The target is a winged helix-turn-helix domain-containing protein from Providencia.

Target sequence: MSKIQQVIFDDTILYDKESAKIINLLNTNEVATLTVPANECLSIVLKNSPEVTTQKQLFHEVWEAHGIPINSNTFYQNISIIRKAFKQLGYTPDVLITIPRRGIVISKNIDIKKVKNHHLSEKNHWQLSKNH

Starting antibody Fv, numbered sequentially along each chain: VH: DVQLQESGPSLVKPSQTLSLTCSVTGDSITRRVWSWIRKFPGNRLEYMGYVANNGGTGYNPSLKSRISITRDTSKNQYYLDLNSVTTEDTATYYCANFLGDYWGQGTLVTVSA VL: DIVLTQSPATLSVTPGNSVSLSCRASQSVDSFFHWYQQKSHESPRLLIKYASALESGIPSRFSGSGSGTDFTLSINSVETEDFGMYFCQQNHGGSITFGGGTKLEIK

The two are predicted to dock like this:
Amino acid sequence: MSKIQQVIFDDTILYDKESAKIINLLNTNEVATLTVPANECLSIVLKNSPEVTTQKQLFHEVWEAHGIPINSNTFYQNISIIRKAFKQLGYTPDVLITIPRRGIVISKNIDIKKVKNHHLSEKNHWQLSKNH
Amino acid sequence: DVQLQESGPSLVKPSQTLSLTCSVTGDSITRRVWSWIRKFPGNRLEYMGYVANNGGTGYNPSLKSRISITRDTSKNQYYLDLNSVTTEDTATYYCANFLGDYWGQGTLVTVSA
Amino acid sequence: DIVLTQSPATLSVTPGNSVSLSCRASQSVDSFFHWYQQKSHESPRLLIKYASALESGIPSRFSGSGSGTDFTLSINSVETEDFGMYFCQQNHGGSITFGGGTKLEIK
């Protein structure tokens, strides 16, 4: 399975995994930056979509595989970081759906499109950010 | 399979309002950003504006005093109204989604006395 | 407004040869920049989005490059169906503008 690099939600939001940023495509000066754990969670959930990503898988891949302990409270704080970032950019649909006792899935009511080999500006991509 | 179809008058008199409809099939109008774009004689394109999936709009500043883009979710249609037209508004009008993954066939509107 | 200047206005090419089309922005648009093709009597067609991402269904002989202010569309080994108009577009910030177009015609 190829890596998720960039994803477009409903024509309005661009997510860039490499820079951990989400961008309002209707006004590209509006950007939110995800924390490292939140970014990893979102990218894994997107990769597994439309299948549910289990909480166990996220705990392991994002924290425990790197020797970092995790609990449910901290985990759901990172899910909230993702939701807040989308809301901050004016994206009103809930992007992530929590399935009790199973995990997290991308809402089926959202059109997602994958984008390959995309390089963004200094605000959104390491190559351009290094020019600071 | 998403399809877009423009409809409306082909001839409009100066000072009137140009009104067009875009009918969308194969997707809900509330799931995308929907745009109007026009092509003038001489092959110049102009992005006129959009209505977003949350109902918000964005308009080309050169048109902002004259343009309105609206939608009717029950009919799965969105609309262009351009007020106070002149002969300089003669163009082929296209509906499309935000970046033009999907386009209508275009409709020529002539503004003439 | 951000002005996009395309050059050349007309480009004549023999099928089988390669060409490059240029678009320059009056200020940085980062990579929020796209290429469209429009053939006679057809609607525009998206070729390249975000400077370099090839749209699904577009032949691999098309490629895009650049960022900031200078952008290039390359067509490797032009085919007869490639003749027509090519437009650049940007959507940086809240601004959305097209270039004036390049006509690609048979030499």
């Amino acid at each position: 399975m190829s890596k998720i690099q960039q994803v477009i939600f409903d024509d309005t939001i661009l997510y860039d995994k490499e820079s951990a940023k989400i961008i309002n495509l209707l006004n590209t000066n509006e950007v939110a930056t995800l924390t490292v754990p939140a970014n990893e969670c979102l990218s894994i959930v997107l990769k597994n979509s439309p299948e549910v990503t289990t909480q166990k898988q996220l705990f392991h891949e994002v924290w425990e595989a790197h020797g970092i302990p995790i609990n449910s409270n901290t985990f759901y704080q990172n899910i909230s970081i993702i939701r807040k970032a989308f809301k901050q950019l004016g994206y009103t649909p809930d992007v992530l759906i929590t399935i009790p006792r199973r995990g997290i899935v991308i809402s089926k009511n959202i059109d997602i499109k994958k984008v390959k080999n995309h390089h963004l500006s200094e605000k959104n991509h390491w190559q351009l950010s290094k020019n600071h | 399979d998403v399809q877009l179809q423009e409809s409306g008058p082909s001839l409009v008199k100066p000072s009137q309002t140009l009104s067009l409809t875009c009918s969308v099939t194969g997707d809900s109008i509330t799931r995308r950003v929907w745009s109007w774009i026009r092509k003038f004689p001489g092959n110049r394109l102009e992005y006129m504006g959009y209505v977003a999936n949350n109902g918000g709009t964005g308009y080309n500043p050169s048109l902002k005093s004259r343009i309105s883009i609206t939608r009717d979710t029950s009919k799965n249609q969105y609309y262009l109204d351009l007020n106070s037209v002149t002969t300089e508004d003669t163009a082929t009008y296209y509906c499309a989604n935000f970046l033009g993954d999907y386009w209508g066939q275009g409709t020529l509107v002539t503004v003439s006395a | 407004d951000i002005v996009l200047t395309q050059s050349p206005a007309t480009l004549s090419v023999t099928p089988g040869n390669s060409v490059s089309l240029s678009c320059r922005a009056s200020q940085s648009v980062d990579s929020f920049f796209h290429w469209y093709q429009q053939k006679s009597h057809e609607s525009p067609r998206l070729l390249i989005k975000y400077a370099s991402a090839l749209e699904s269904g577009i032949p691999s002989r098309f490629s895009g490059s650049g960022s900031g202010t200078d952008f290039t569309l390359s067509i490797n080994s032009v085919e007869t169906e490639d003749f027509g108009m090519y437009f650049c577009q940007q959507n940086h910030g809240g601004s959305i503008t097209f270039g004036g177009g390049t006509k690609l015609e048979i030499k």

All structures and binding outcomes here are computed predictions rather than measurements.

## Candidate 1

If the binder is given VH Y50K, VL S31A and VL H92Y, it is predicted to bind the target worse. The lysine in CDR-H2 still rests against target L26, but the CDR-L1 alanine loses touch with target L120. In CDR-L3, tyrosine gives up the histidine's hydrogen bond to target T28. These losses may outweigh a new salt bridge between VH R32 and target D11. The starting design remains the running best.

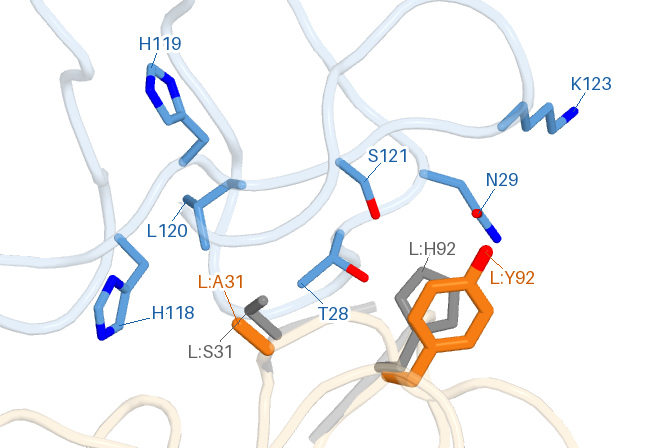
VL S31A and VL H92Y near target T28, N29 and L120, with old side chains gray, new ones orange and target residues blue. Throughout, dashed lines are the polar contacts of just the one model drawn; the text follows the consensus of the predictions, so the two can differ.

## Candidate 2

Predicted affinity for the variant with VH R32K and VH F98Y stays about the same. Both swaps are conservative. The CDR-H1 lysine preserves the salt bridge to target D111, while the CDR-H3 tyrosine covers target D11, L25 and L26 as phenylalanine does. It also adds a hydrogen bond to the target L25 backbone, without evident benefit. Neither mutation is kept.

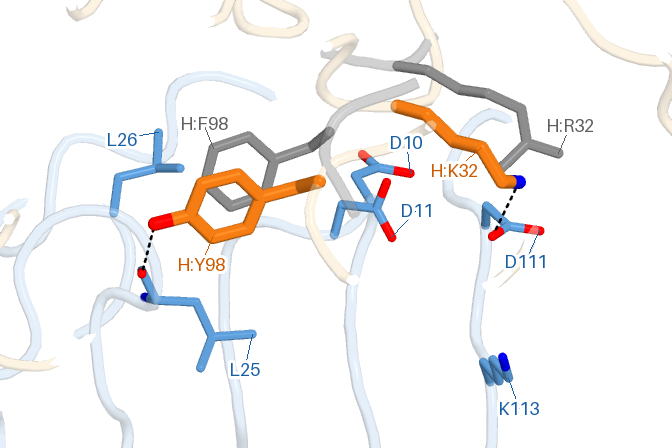
VH F98Y and VH R32K with target D11, L25, L26 and D111.

## Candidate 3

With the running best as the baseline, VL L54R leaves predicted affinity essentially level. Neither leucine nor arginine holds a lasting contact with the target from this CDR-L2 position. A hydrogen bond appears elsewhere, from VH N53 to the backbone of target D10, but the starting design stays.

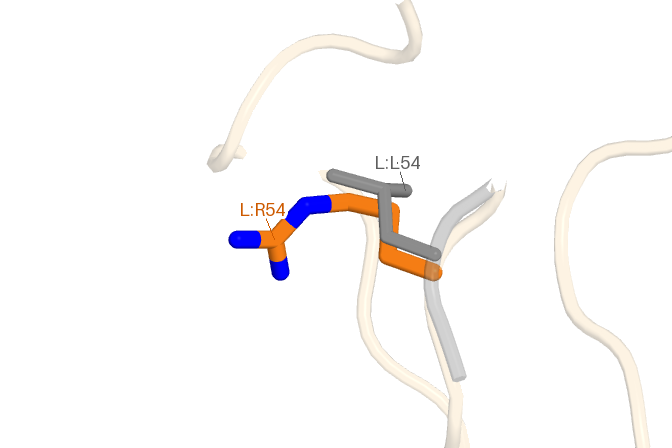
VL L54R, with no target residue close enough to draw.

## Candidate 4

After VH N97I and VL D30K, the binder is expected to bind much as before. Isoleucine in CDR-H3 cannot reproduce the asparagine's hydrogen bond to target D11, and lysine in CDR-L1 drops the aspartate's bond to target S121. Perhaps these bonds are worth little more than the ones water would supply. Neither mutation carries forward.

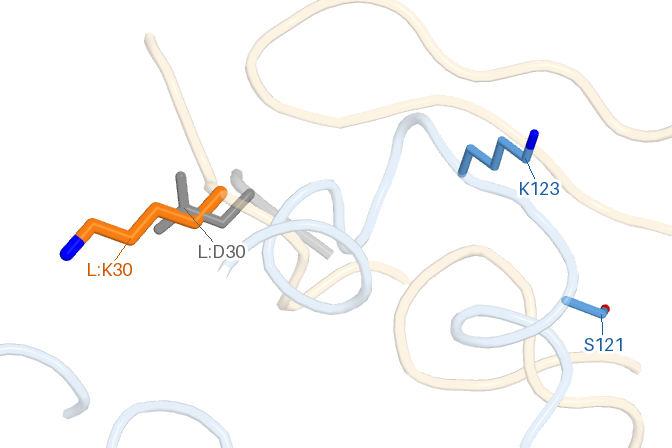
VL D30K near target S121 and K123.

## Candidate 5

Next to the running best, the VH R32K variant is predicted to bind about equally well. Lysine again keeps the salt bridge to target D111 and settles against target D11, which gains a hydrogen bond with the VH V33 backbone. Either positive side chain seems to suit this acidic patch, and the running best is unchanged.

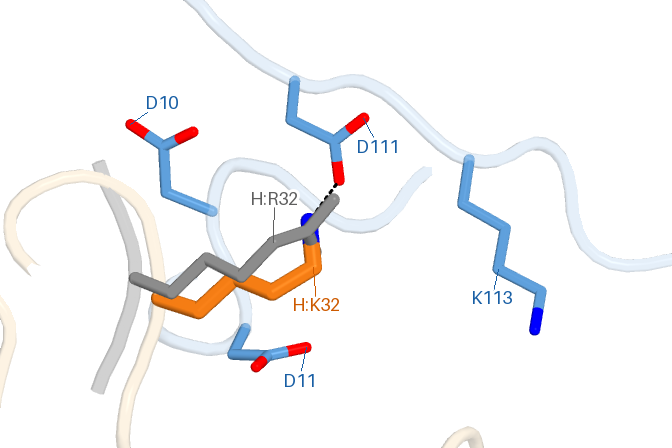
VH R32K among target D10, D11, D111 and K113.

## Candidate 6

Given VL D30L and VL G93Y, the binder is predicted to bind worse. Leucine loses the hydrogen bond to target S121. The CDR-L3 tyrosine reaches target N29 and retains one hydrogen bond to target T28, but the glycine's backbone-to-backbone bond is gone. Since candidate 4 tolerates losing the target S121 bond, the glycine replacement is the likelier cause. Both mutations are dropped.

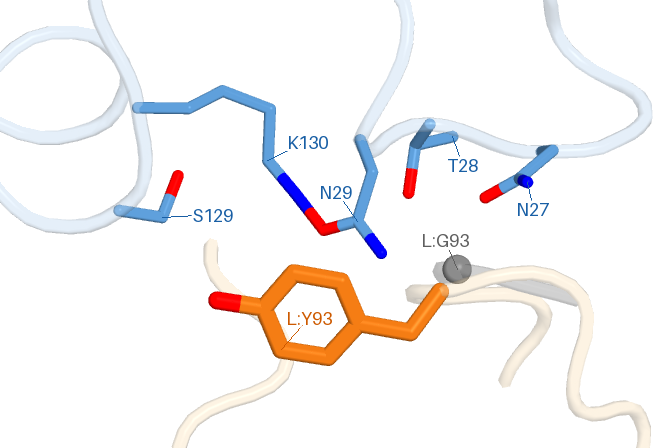
VL G93Y beside target N27, T28 and N29.

## Candidate 7

Predicted affinity for the variant with VH V33A, VL S31Y and VL S52T goes up. In CDR-L1, tyrosine trades the serine's contact with target L120 for two on a target strand, lying against L14 and hydrogen bonding to D16. A ring tipped with a hydroxyl suits that mixed surface. The CDR-L2 threonine turns a glancing contact with target N117 into a hydrogen bond.

Alanine in CDR-H1 gives up the valine's packing against target D11 and L26, while VH R32 gains a salt bridge to target D11 and VH L99 meets target I8. The credit cannot be divided among the three mutations, and all enter the new running best.

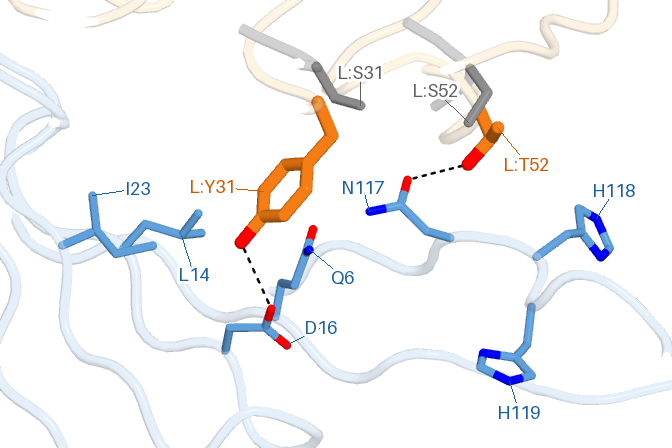
VL S31Y and VL S52T with target L14, D16 and N117.

## Candidate 8

Against this new baseline, VH A33H raises predicted affinity. Where alanine only grazes the target, histidine sits against target T12 and L26, plausibly filling vacant space with a ring that suits both polar and greasy neighbours. VH R31 also gains a salt bridge to target D10 and a hydrogen bond to the target N109 backbone. The improvement comes even though VL F32, Y50 and N91 let go of target L25. The histidine joins the running best.

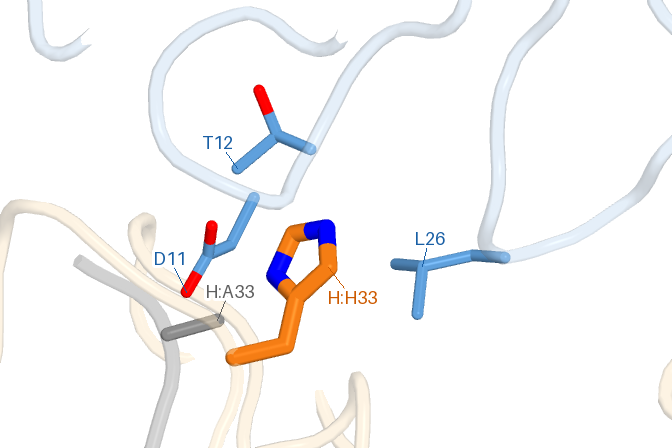
VH A33H beside target D11, T12 and L26.

## Candidate 9

After VL F32N, the binder is expected to bind far more loosely. This CDR-L1 phenylalanine spans target L14, I23 and T28, whereas the small, polar asparagine merely brushes the last of these. Several VH contacts also fall away, although VH H33 gains a hydrogen bond to target T12. As a lone mutation, this is good evidence that the hydrophobic patch needs covering. The phenylalanine stays.

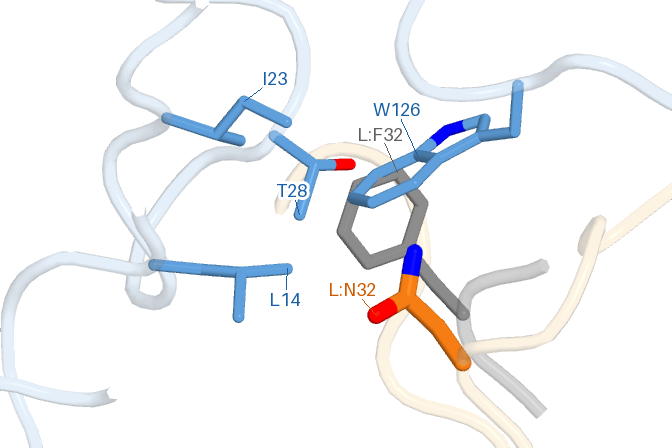
VL F32N with target L14, I23, T28 and W126.

## Candidate 10

Compared with the running best, the variant with VL Y31H and VL G93S is expected to bind worse. Histidine hydrogen bonds to target Q6 but abandons the tyrosine's hold on target L14 and D16. Serine gains a bond to target N29 and loses the backbone-to-backbone bond with target T28. Either exchange could be responsible, and neither is kept.

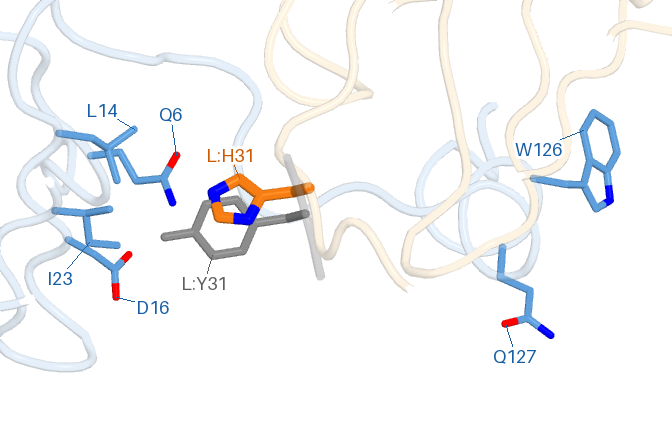
VL Y31H near target Q6, L14 and D16.

## Candidate 11

If the binder is given VL G94K, it is predicted to bind much the same. Lysine leans on target N27, which the glycine hardly reaches, while VH R31 loses its packing against target D10. This CDR-L3 position apparently has room for a long side chain but gains little from this one, so glycine remains.

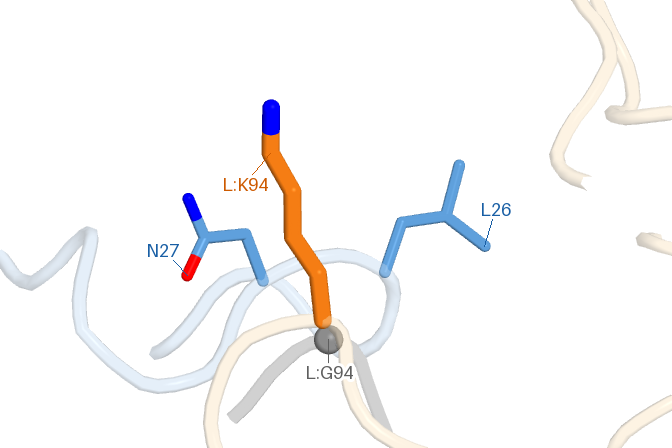
VL G94K beside target L26 and N27.

## Candidate 12

Predicted affinity for the variant with VH D101W and VL A53E drops sharply. Tryptophan in CDR-H3 lies against target I8, D11 and K113. It removes a like-charge approach to target D11, but also the salt bridge to target K113. The CDR-L2 glutamate presses against hydrophobic target V115, probably a poor setting for a charge. Either could account for the drop, and both are discarded.

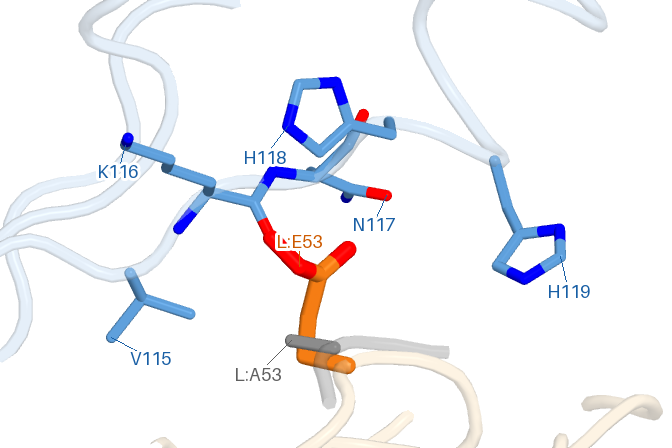
VL A53E near target V115, K116 and N117.

## Candidate 13

Relative to the running best, VH D101G with VL G93Q lowers predicted affinity. The new glycine makes no lasting contact, so the salt bridge to target K113 is lost again, and VL K49 now sits near that like charge. Glutamine hydrogen bonds to target N29 but, like tyrosine and serine before it, loses the backbone pairing with target T28. Both losses plausibly matter, and the running best stands.

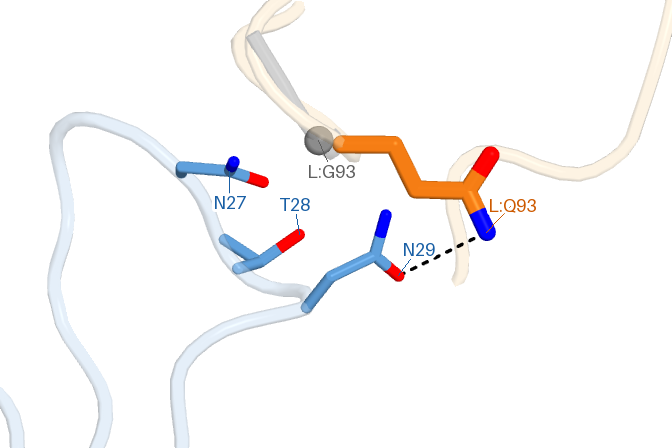
VL G93Q with target N27, T28 and N29.

## Candidate 14

After VH R32K and VL L54R, the binder is predicted to bind tighter. Lysine gives up the arginine's salt bridge to target D11, keeps the one to target D111, and nestles against both residues and target D10. VL R54 now lies against target H118, where leucine only skims target K116.

Each mutation alone is neutral in the starting design, so the gain may depend on their pairing or on the mutations adopted since. Both enter the running best.

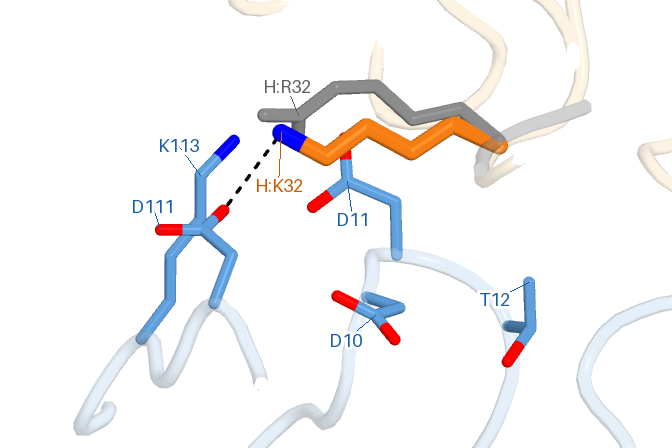
VH R32K among target D10, D11, D111 and K113.

## Candidate 15

Next to the running best, the variant with VH K32R, N53P and L99T is predicted to bind far worse. Arginine restores the salt bridge to target D11, but proline in CDR-H2 loses the contact with target T12, and threonine in CDR-H3 no longer reaches target I8. The binder also shifts on the target. A constrained loop and reduced hydrophobic contact are both plausible causes. None of the three is kept.

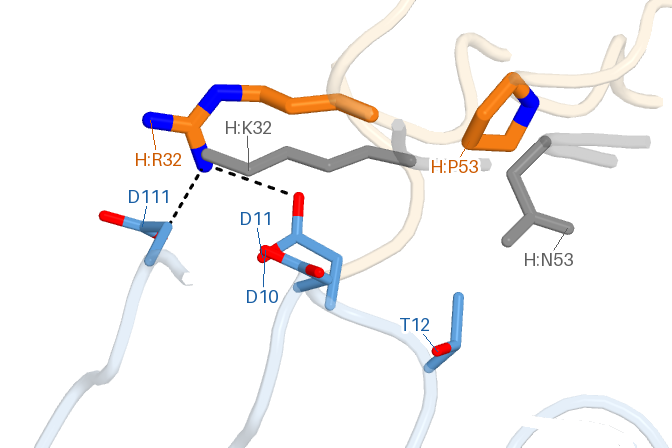
VH K32R and VH N53P near target D10, D11, T12 and D111.

## Candidate 16

Given VH K32R and VH Y50E, the binder is expected to bind far worse. Arginine bridges target D11 and D111 but lacks the lysine's packing. Glutamate still touches target L26, putting a charge where an aromatic ring met the leucine. Elsewhere, VH L99 loses target I8 and D11, and VL F32 loses target L14. The misplaced charge is a reasonable suspect, although VH K32R also features in the previous large drop. Neither mutation is kept.

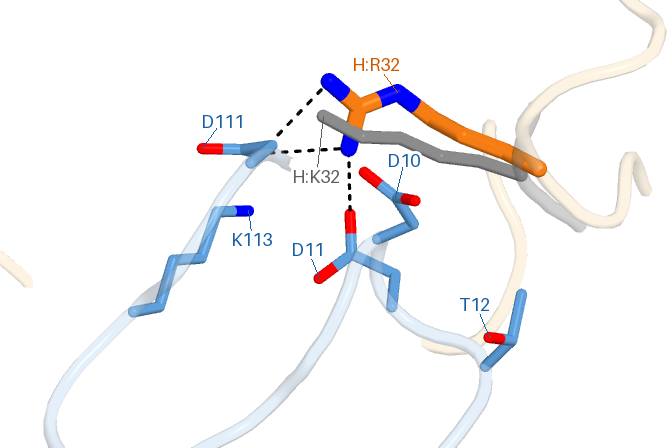
VH K32R with target D10, D11, D111 and K113.

## The final design

Candidate 14 is the best overall and is predicted to bind far better than the start, with a confidently modelled interface. It carries VH R32K and V33H, and VL S31Y, S52T and L54R.

Final sequence: VH: DVQLQESGPSLVKPSQTLSLTCSVTGDSITRKHWSWIRKFPGNRLEYMGYVANNGGTGYNPSLKSRISITRDTSKNQYYLDLNSVTTEDTATYYCANFLGDYWGQGTLVTVSA VL: DIVLTQSPATLSVTPGNSVSLSCRASQSVDYFFHWYQQKSHESPRLLIKYATARESGIPSRFSGSGSGTDFTLSINSVETEDFGMYFCQQNHGGSITFGGGTKLEIK

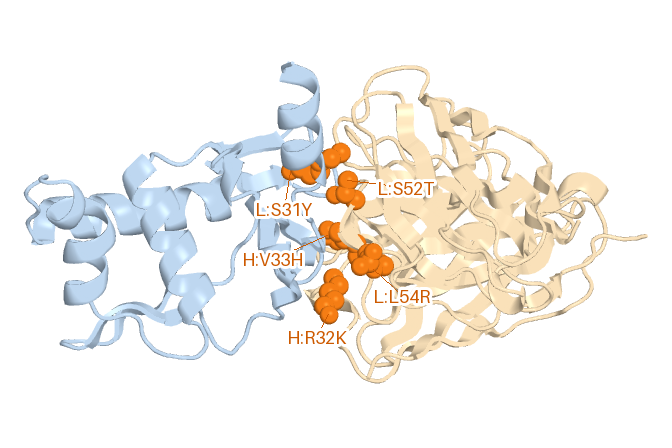
The final complex, with the target pale blue, the binder pale orange and side chains that differ from the start as orange spheres.

## What this target wants

The predictions favor rings over the target's hydrophobic patches. Single mutations support this most clearly for VL F32, on target L14, I23 and T28, and VH H33, on target T12 and L26. Combined mutations also point to VL Y31 on target L14 and D16, VH Y50 on target L26, and the aliphatic VH L99 on target I8. VH F98 covers target L25 and L26, and tyrosine seems tolerated there.

Around this core, the predictions favor complementary charges: VH R31 and K32 facing target D10 and D111, and VH D101 facing target K113. VL T52 and R54 add contacts with target N117 and H118, though neither is shown to improve a design on its own.

The clearest thing to avoid is a small polar replacement for VL F32. Charging VH position 50, removing VH D101 and replacing VL G93 also accompany weaker predicted binding every time, though always alongside other mutations. The predictions therefore favor keeping an aromatic, an acid and a glycine, respectively, at those three positions.